The target, amicyanin from Rhodanobacter: MKKTMTLPNIRRYGMSCMTACLWLLSATFSVQASTPTQGVDISKMAFRPGDMTVKPGTKVTWTNRDQIPHTVTSKDKGGVLTSQGLDTGDSYSYTFTQPGDYVYFCTVHPFMIGVVHVRK

The starting design, a 63-residue minibinder: YSIDRRELLRDLRLARDGLGINDPAEAERLFRLMEPYYAKSPGDRRKFREIFREFLREMEAAA

Predicted starting complex, target first:
Amino acid sequence: MKKTMTLPNIRRYGMSCMTACLWLLSATFSVQASTPTQGVDISKMAFRPGDMTVKPGTKVTWTNRDQIPHTVTSKDKGGVLTSQGLDTGDSYSYTFTQPGDYVYFCTVHPFMIGVVHVRK
Amino acid sequence: YSIDRRELLRDLRLARDGLGINDPAEAERLFRLMEPYYAKSPGDRRKFREIFREFLREMEAAA
């Protein structure tokens, strides 16, 4: 009577459930790779490190550790580095996607020079 | 500020290259720009000058 219809349906759903679990596991295994990150301290009137090499896709974060303000500004007019004034503890970040050499300076203290080499 | 010799020489080389200073005679401009920020006391002023002379000798040897 009504009991015989239950067993076939459970077995069919069991097989579909195993297949769906494999599919769901594949769909949920998107490994989210972290963005490569490098830090630069602005301290003692310099960028530290002042000369660094990174791969394309690296996020660089400048943090001002000095008691006076600084900027991170590209030497080339129209360059990609255009921070505002950074007070003590402020940070500025940029993600480098294009290979090349990126020379920058502090607009308040033009002798403060740094360079990021972006190399594959 | 405690002046560290290796750090200051590195800072001087970066500043020289970034400002386009090509010879030791031009390097006096770099001294005038940087010295007020690094040398707050007579002792620091002497140490800065000593390290700057070492930097000039590096430039002269490479010329």

The site combined a hydrophobic patch around target Met45 and Phe111 with two basic residues, Lys44 and Arg48. From binder helix 1, Glu7 formed salt bridges with both basic residues and Asp11 with Arg48, while Ala15 and Leu19 lay against Phe111. Binder helix 2 covered the patch with Met34, Tyr37 and Tyr38. All structures, gains, losses and neutral effects described here were computed rather than measured.

## Trial 1: Leu19→Val

The binder substitution Leu19→Val ranked far worse than the starting design. Leucine had reached from helix 1 to target Phe111, whereas the valine variant could not be placed reliably on the target. Valine is shorter and branches next to the backbone, so it may have lacked the reach or suited the helix less well.

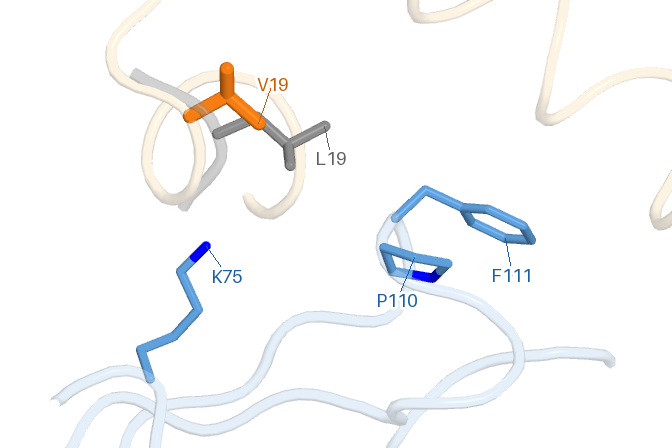
Binder Leu19→Val, with the old side chain in gray, the new one in orange, and target Lys75, Pro110 and Phe111 in blue. Throughout, dashed lines are the polar contacts of just the one model drawn; the description keeps to bonds found in a majority of the models.

## Trial 2: Ala15→Ser/Tyr37→Met

Ala15→Ser/Tyr37→Met was predicted to impair binding severely relative to the start. Binder Ala15 had rested on target Phe111, and binder Tyr37 had spanned target Met45, His109 and Phe111. No convincing complex remained. A hydroxyl beside the hydrophobic patch and the loss of a broad aromatic ring were both plausible causes, but their effects could not be separated.

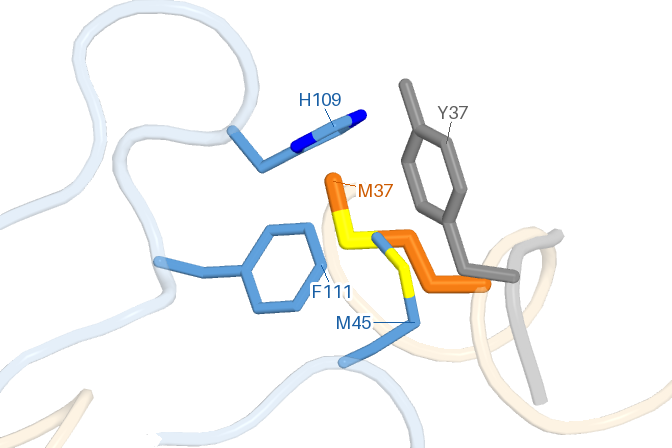
Binder Tyr37→Met beside target Met45, His109 and Phe111.

## Trial 3: Tyr1→Leu/Leu14→Asp

The calculation strongly disfavored Tyr1→Leu/Leu14→Asp, so the start remained the running best. Tyr1, in the binder's terminal loop, had lain against target Lys44, and binder Leu14 against target Gly50. The variant's position on the target was uncertain. Aspartate may have been costly where a nonpolar side chain had covered the surface, although it was not tested alone.

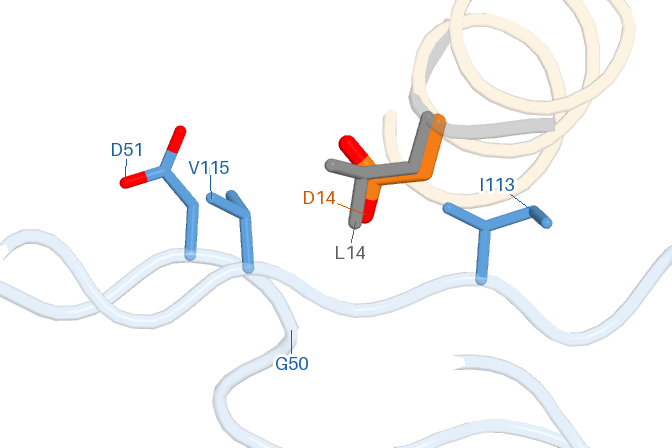
Binder Leu14→Asp with target Gly50, Asp51, Ile113 and Val115.

## Trial 4: Tyr1→Ala/Leu33→Met

Tyr1→Ala/Leu33→Met ranked better than the start, and both substitutions were carried forward. Alanine gave up the tyrosine's contact with target Lys44, while binder position 33, in helix 2, only grazed target Phe111 as either leucine or methionine. These contacts did not explain the gain.

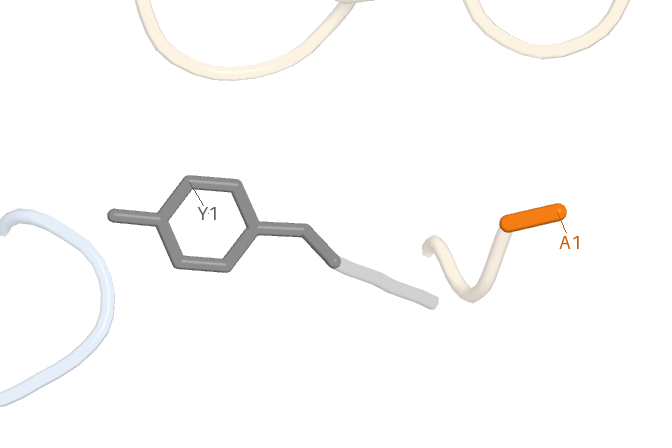
Binder Tyr1→Ala, with no target residue near enough to be drawn.

## Trial 5: Leu19→Met

With Leu19→Met, the design was predicted to bind worse than the new running best. Both side chains lay against target Phe111, so no lost contact accounted for the difference. Methionine is more flexible than leucine and may have paid more to settle into a similar interaction.

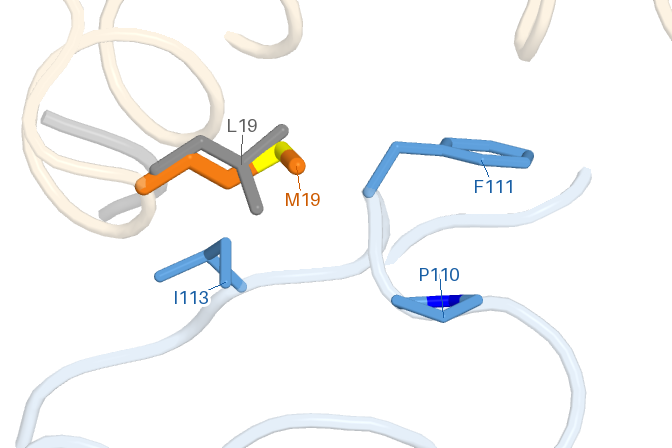
Binder Leu19→Met near target Pro110, Phe111 and Ile113.

## Trial 6: Ala15→Pro/Gly18→Ser

Ala15→Pro/Gly18→Ser was predicted to be highly deleterious. In the running best, binder Ala15 had lightly touched target Phe111 and Ile113, and the backbone of binder Gly18 had hydrogen-bonded to target Lys75. The variant had no dependable binding arrangement. Proline lacks the amide hydrogen needed within a helix and may have distorted helix 1, though serine could also have contributed.

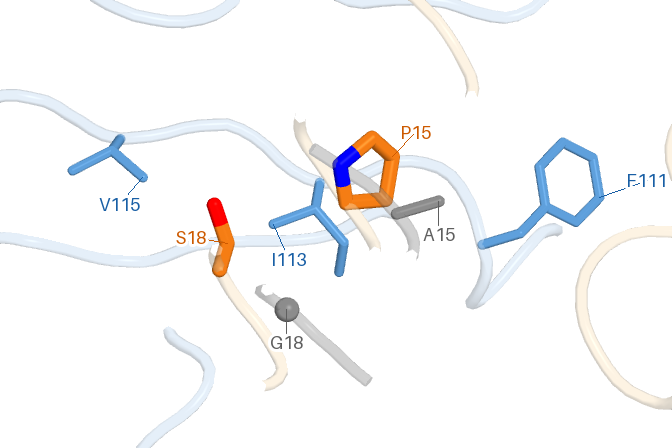
Binder Ala15→Pro/Gly18→Ser with target Phe111, Ile113 and Val115.

## Trial 7: Arg10→Trp/Ala15→Val

Arg10→Trp/Ala15→Val ranked far below the running best. Binder Arg10 had made no lasting target contact, while Ala15 had sat at the edge of target Phe111 and Ile113. The variant could not be positioned with confidence. A branched side chain may have crowded position 15, but the bulky tryptophan could not be excluded as the cause.

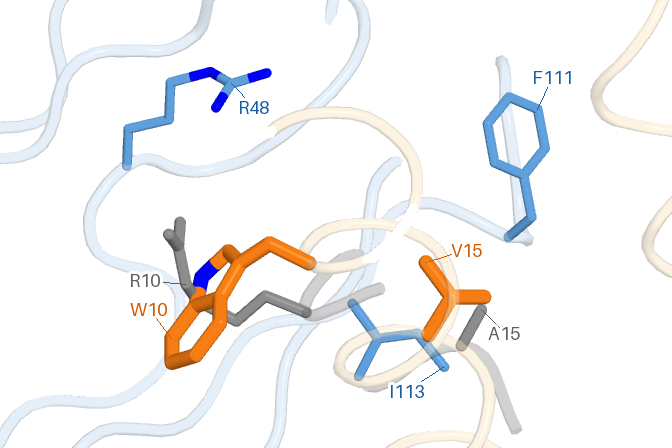
Binder Arg10→Trp/Ala15→Val with target Arg48, Phe111 and Ile113.

## Trial 8: Tyr38→Phe

Tyr38→Phe was predicted to improve binding and joined the running best. In the preceding design, this helix 2 tyrosine had only skimmed target Lys44, Met45, Ala46, Arg48 and Phe111, whereas phenylalanine settled against Met45. The sole chemical change was the removal of a hydroxyl, which suggested that a wholly nonpolar ring suited this patch better.

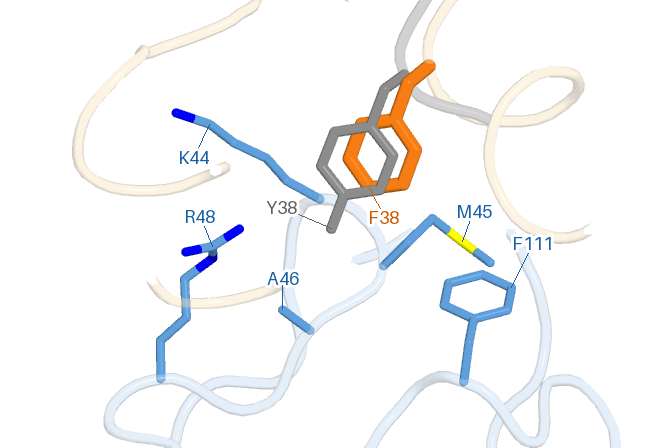
Binder Tyr38→Phe among target Lys44, Met45, Ala46, Arg48 and Phe111.

## Trial 9: Leu19→Met

Tried in the design carrying Phe38, Leu19→Met was strongly disfavored by the calculation. Leucine had made only glancing contact with target Pro110 and Phe111, yet its replacement left no well-defined complex. Such light contacts did not explain so large an effect.

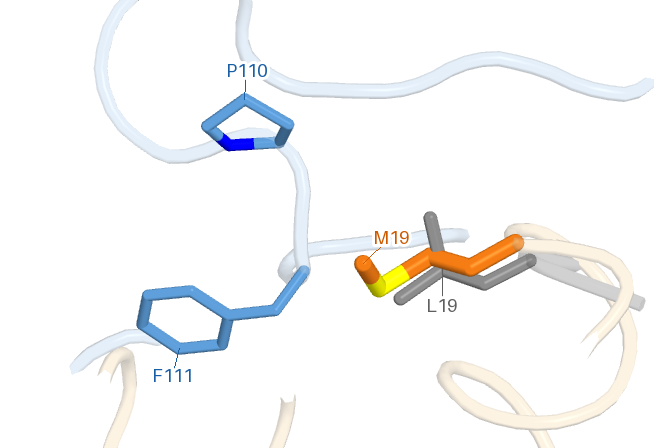
Binder Leu19→Met beside target Pro110 and Phe111.

## Trial 10: Ala1→Trp/Glu50→Arg

Ala1→Trp/Glu50→Arg was predicted to be beneficial, and this variant became the running best. Alanine had had no steady partner, but tryptophan lay against target Lys44 and Met45, where a large ring could cover the nonpolar parts of both side chains. Binder position 50, in helix 3, made no persistent target contact before or after. Tryptophan thus offered the more visible explanation, but neither substitution was isolated.

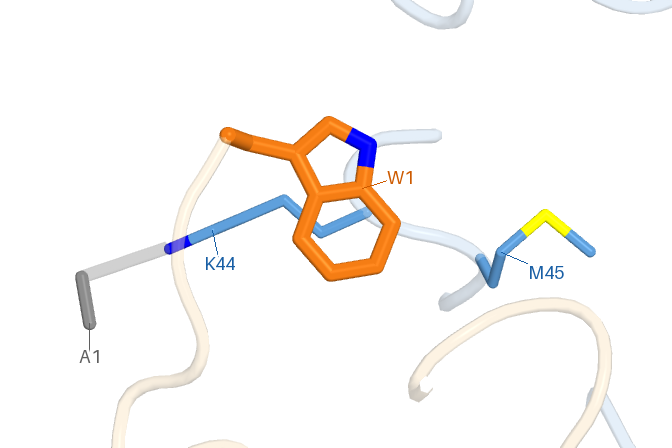
Binder Ala1→Trp with target Lys44 and Met45.

## Trial 11: Asp11→Arg

Asp11→Arg was predicted to weaken binding greatly. The aspartate had formed a salt bridge with target Arg48, and the arginine variant found no reliable placement. Reversing the charge probably turned an attraction into a repulsion.

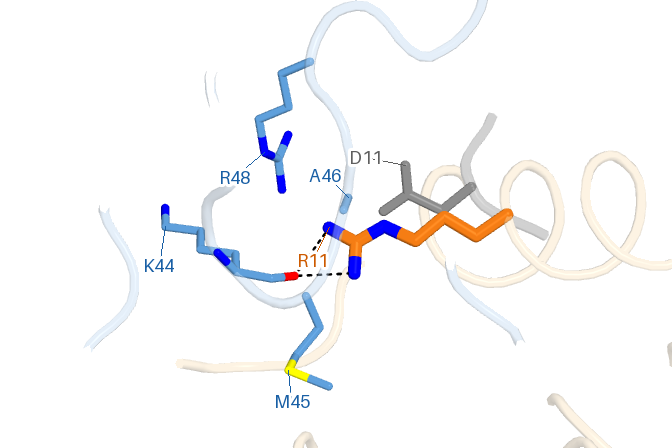
Binder Asp11→Arg near target Lys44, Met45, Ala46 and Arg48.

## Trial 12: Leu19→Met

Leu19→Met, now in the design carrying Trp1 and Arg50, ranked far worse than the running best. Leucine had just brushed target Lys75, Pro110 and Phe111, and with methionine the modelled complex was again uncertain. The penalty had recurred in different backgrounds, although the contacts gave no clear reason for it.

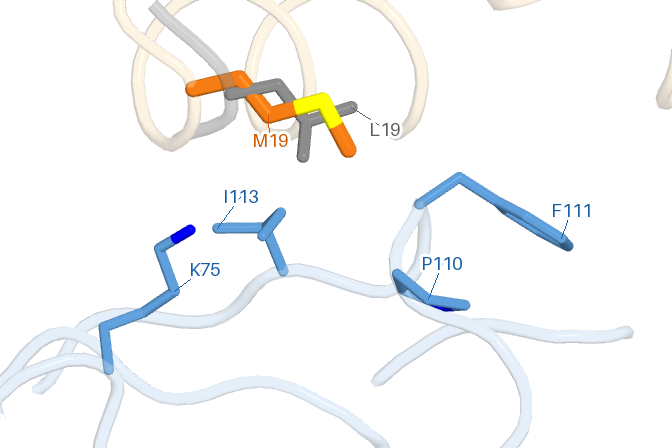
Binder Leu19→Met with target Lys75, Pro110, Phe111 and Ile113.

## Trial 13: Asp11→Arg/Gly43→Glu

The Asp11→Arg/Gly43→Glu variant was predicted to bind much worse. Binder Arg11 hydrogen-bonded to the backbone of target Lys44, but put a positive charge near target Arg48 in place of the salt bridge. Binder Glu7 also lost its bridge to Lys44 and its close packing with Arg48, while binder Leu19 gained contact with target Ile113. Position 43, in helix 3, had no steady target partner in either form. Together with trial 11, this pointed to the charge reversal as the likely cause.

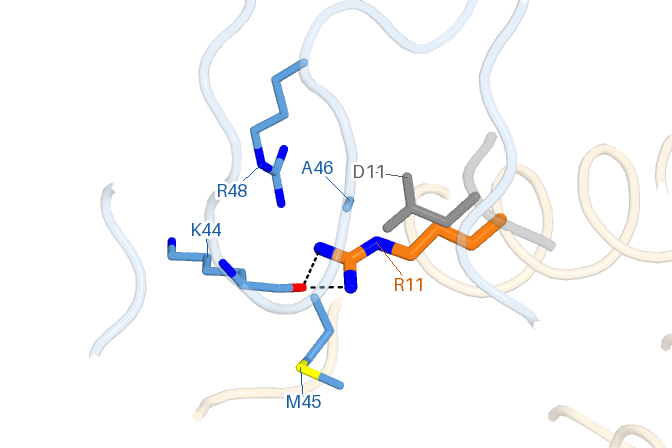
Binder Asp11→Arg alongside target Lys44, Met45, Ala46 and Arg48.

## Trial 14: Phe38→Ile

Phe38→Ile was predicted to be strongly deleterious. Phenylalanine had contacted both target Met45 and Phe111 in the running best, but isoleucine kept only Met45. Binder Trp1 also lost its packing against Met45, as did binder Glu7 against target Arg48. Hydrophobicity alone seemed insufficient here, perhaps because the ring's reach and flat shape helped seat the neighboring contacts.

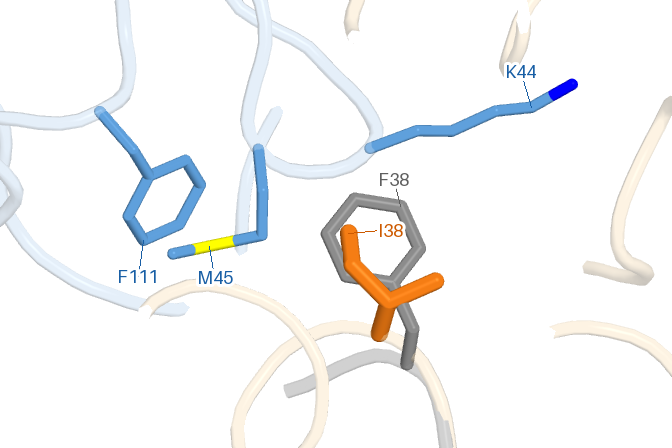
Binder Phe38→Ile with target Lys44, Met45 and Phe111.

## Trial 15: Leu19→Tyr

Leu19→Tyr was predicted to be roughly neutral and was not carried forward. Leucine had only skirted target Lys75, Pro110 and Phe111, whereas tyrosine hydrogen-bonded to the Pro110 backbone and rested against Pro110 and Ile113. The position could therefore accept a larger residue, whose new interactions may only have offset the cost of replacing leucine.

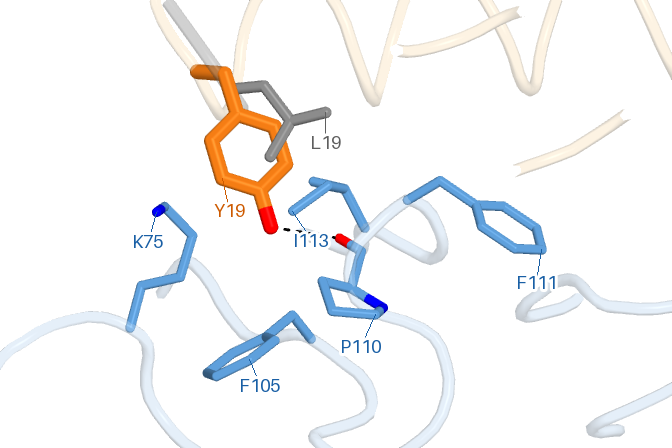
Binder Leu19→Tyr among target Lys75, Phe105, Pro110, Phe111 and Ile113.

## Trial 16: Leu30→Tyr

The calculation heavily disfavored Leu30→Tyr. This helix 2 leucine had been in marginal contact with target Phe111, and the variant yielded no trustworthy complex. A larger, more polar side chain may have crowded the interface or disturbed the packing of the binder's own helices.

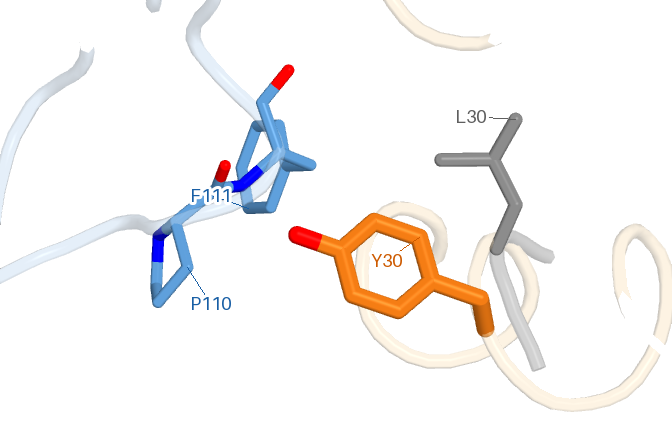
Binder Leu30→Tyr near target Pro110 and Phe111.

## Trial 17: Gly18→Phe/Leu19→Met

Gly18→Phe/Leu19→Met ranked about level with the running best, which was retained. Binder Gly18 had lightly touched target Lys75 and Ile113, whereas Phe18 covered target Val103, Ile113 and Val115. Binder Met19 replaced leucine's faint contacts with packing against target Phe111 and Ile113, but binder Met33 lost its hold on Phe111. Since Leu19→Met alone had ranked far worse in this background, the added ring probably compensated for it.

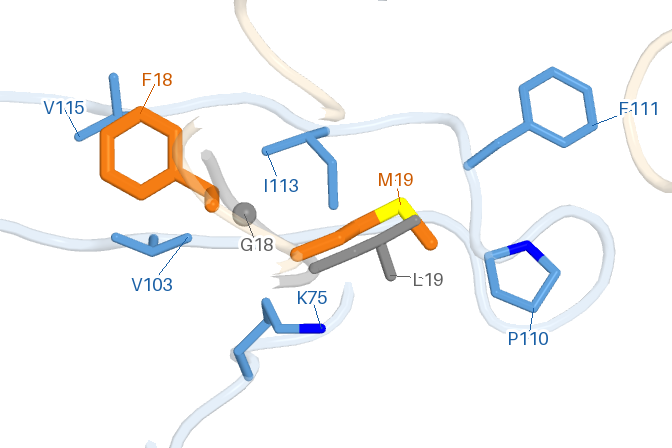
Binder Gly18→Phe/Leu19→Met with target Lys75, Val103, Pro110, Phe111, Ile113 and Val115.

## The final design and the target's preferences

The best design overall came from trial 10. It carried Tyr1→Trp/Leu33→Met/Tyr38→Phe/Glu50→Arg, ranked far better than the start, and had a confidently predicted interface.

Its sequence: WSIDRRELLRDLRLARDGLGINDPAEAERLFRMMEPYFAKSPGDRRKFRRIFREFLREMEAAA

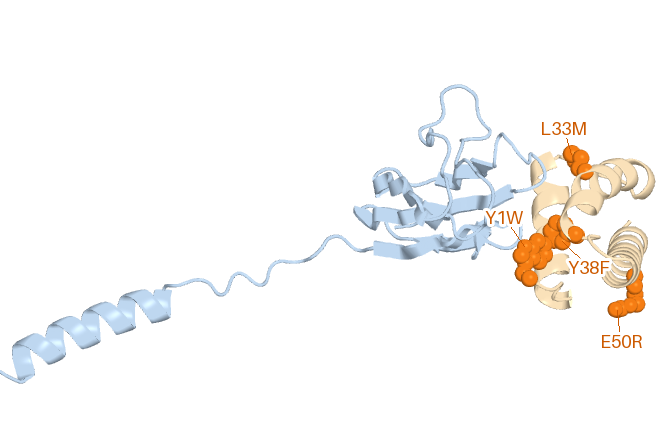
The whole final complex, with the target in pale blue, the binder in pale orange, and side chains that differ from the start as orange spheres.

The predictions favored aromatic and nonpolar cover for target Met45 and Phe111. Binder Met33 and Met34 met Phe111, Tyr37 spanned both residues and His109, and Phe38 ranked above either tyrosine or isoleucine. Binder Trp1 extended this cover to target Lys44, although it was favored only as part of a pair. Along helix 1, the preferred design kept acidic Glu7 and Asp11 opposite the target's basic residues, and nonpolar Leu14 over target Gly50. Leucine suited binder position 19, with tyrosine about equal.

The calculation disfavored a positive charge at binder position 11, tyrosine at 30, loss of the ring at 38, and valine at 19, where methionine was tolerated only alongside Phe18. Replacing binder Leu14, Ala15 or Tyr37 was also disfavored, but always in paired substitutions, so the case for keeping them nonpolar, small and aromatic, respectively, remained less certain.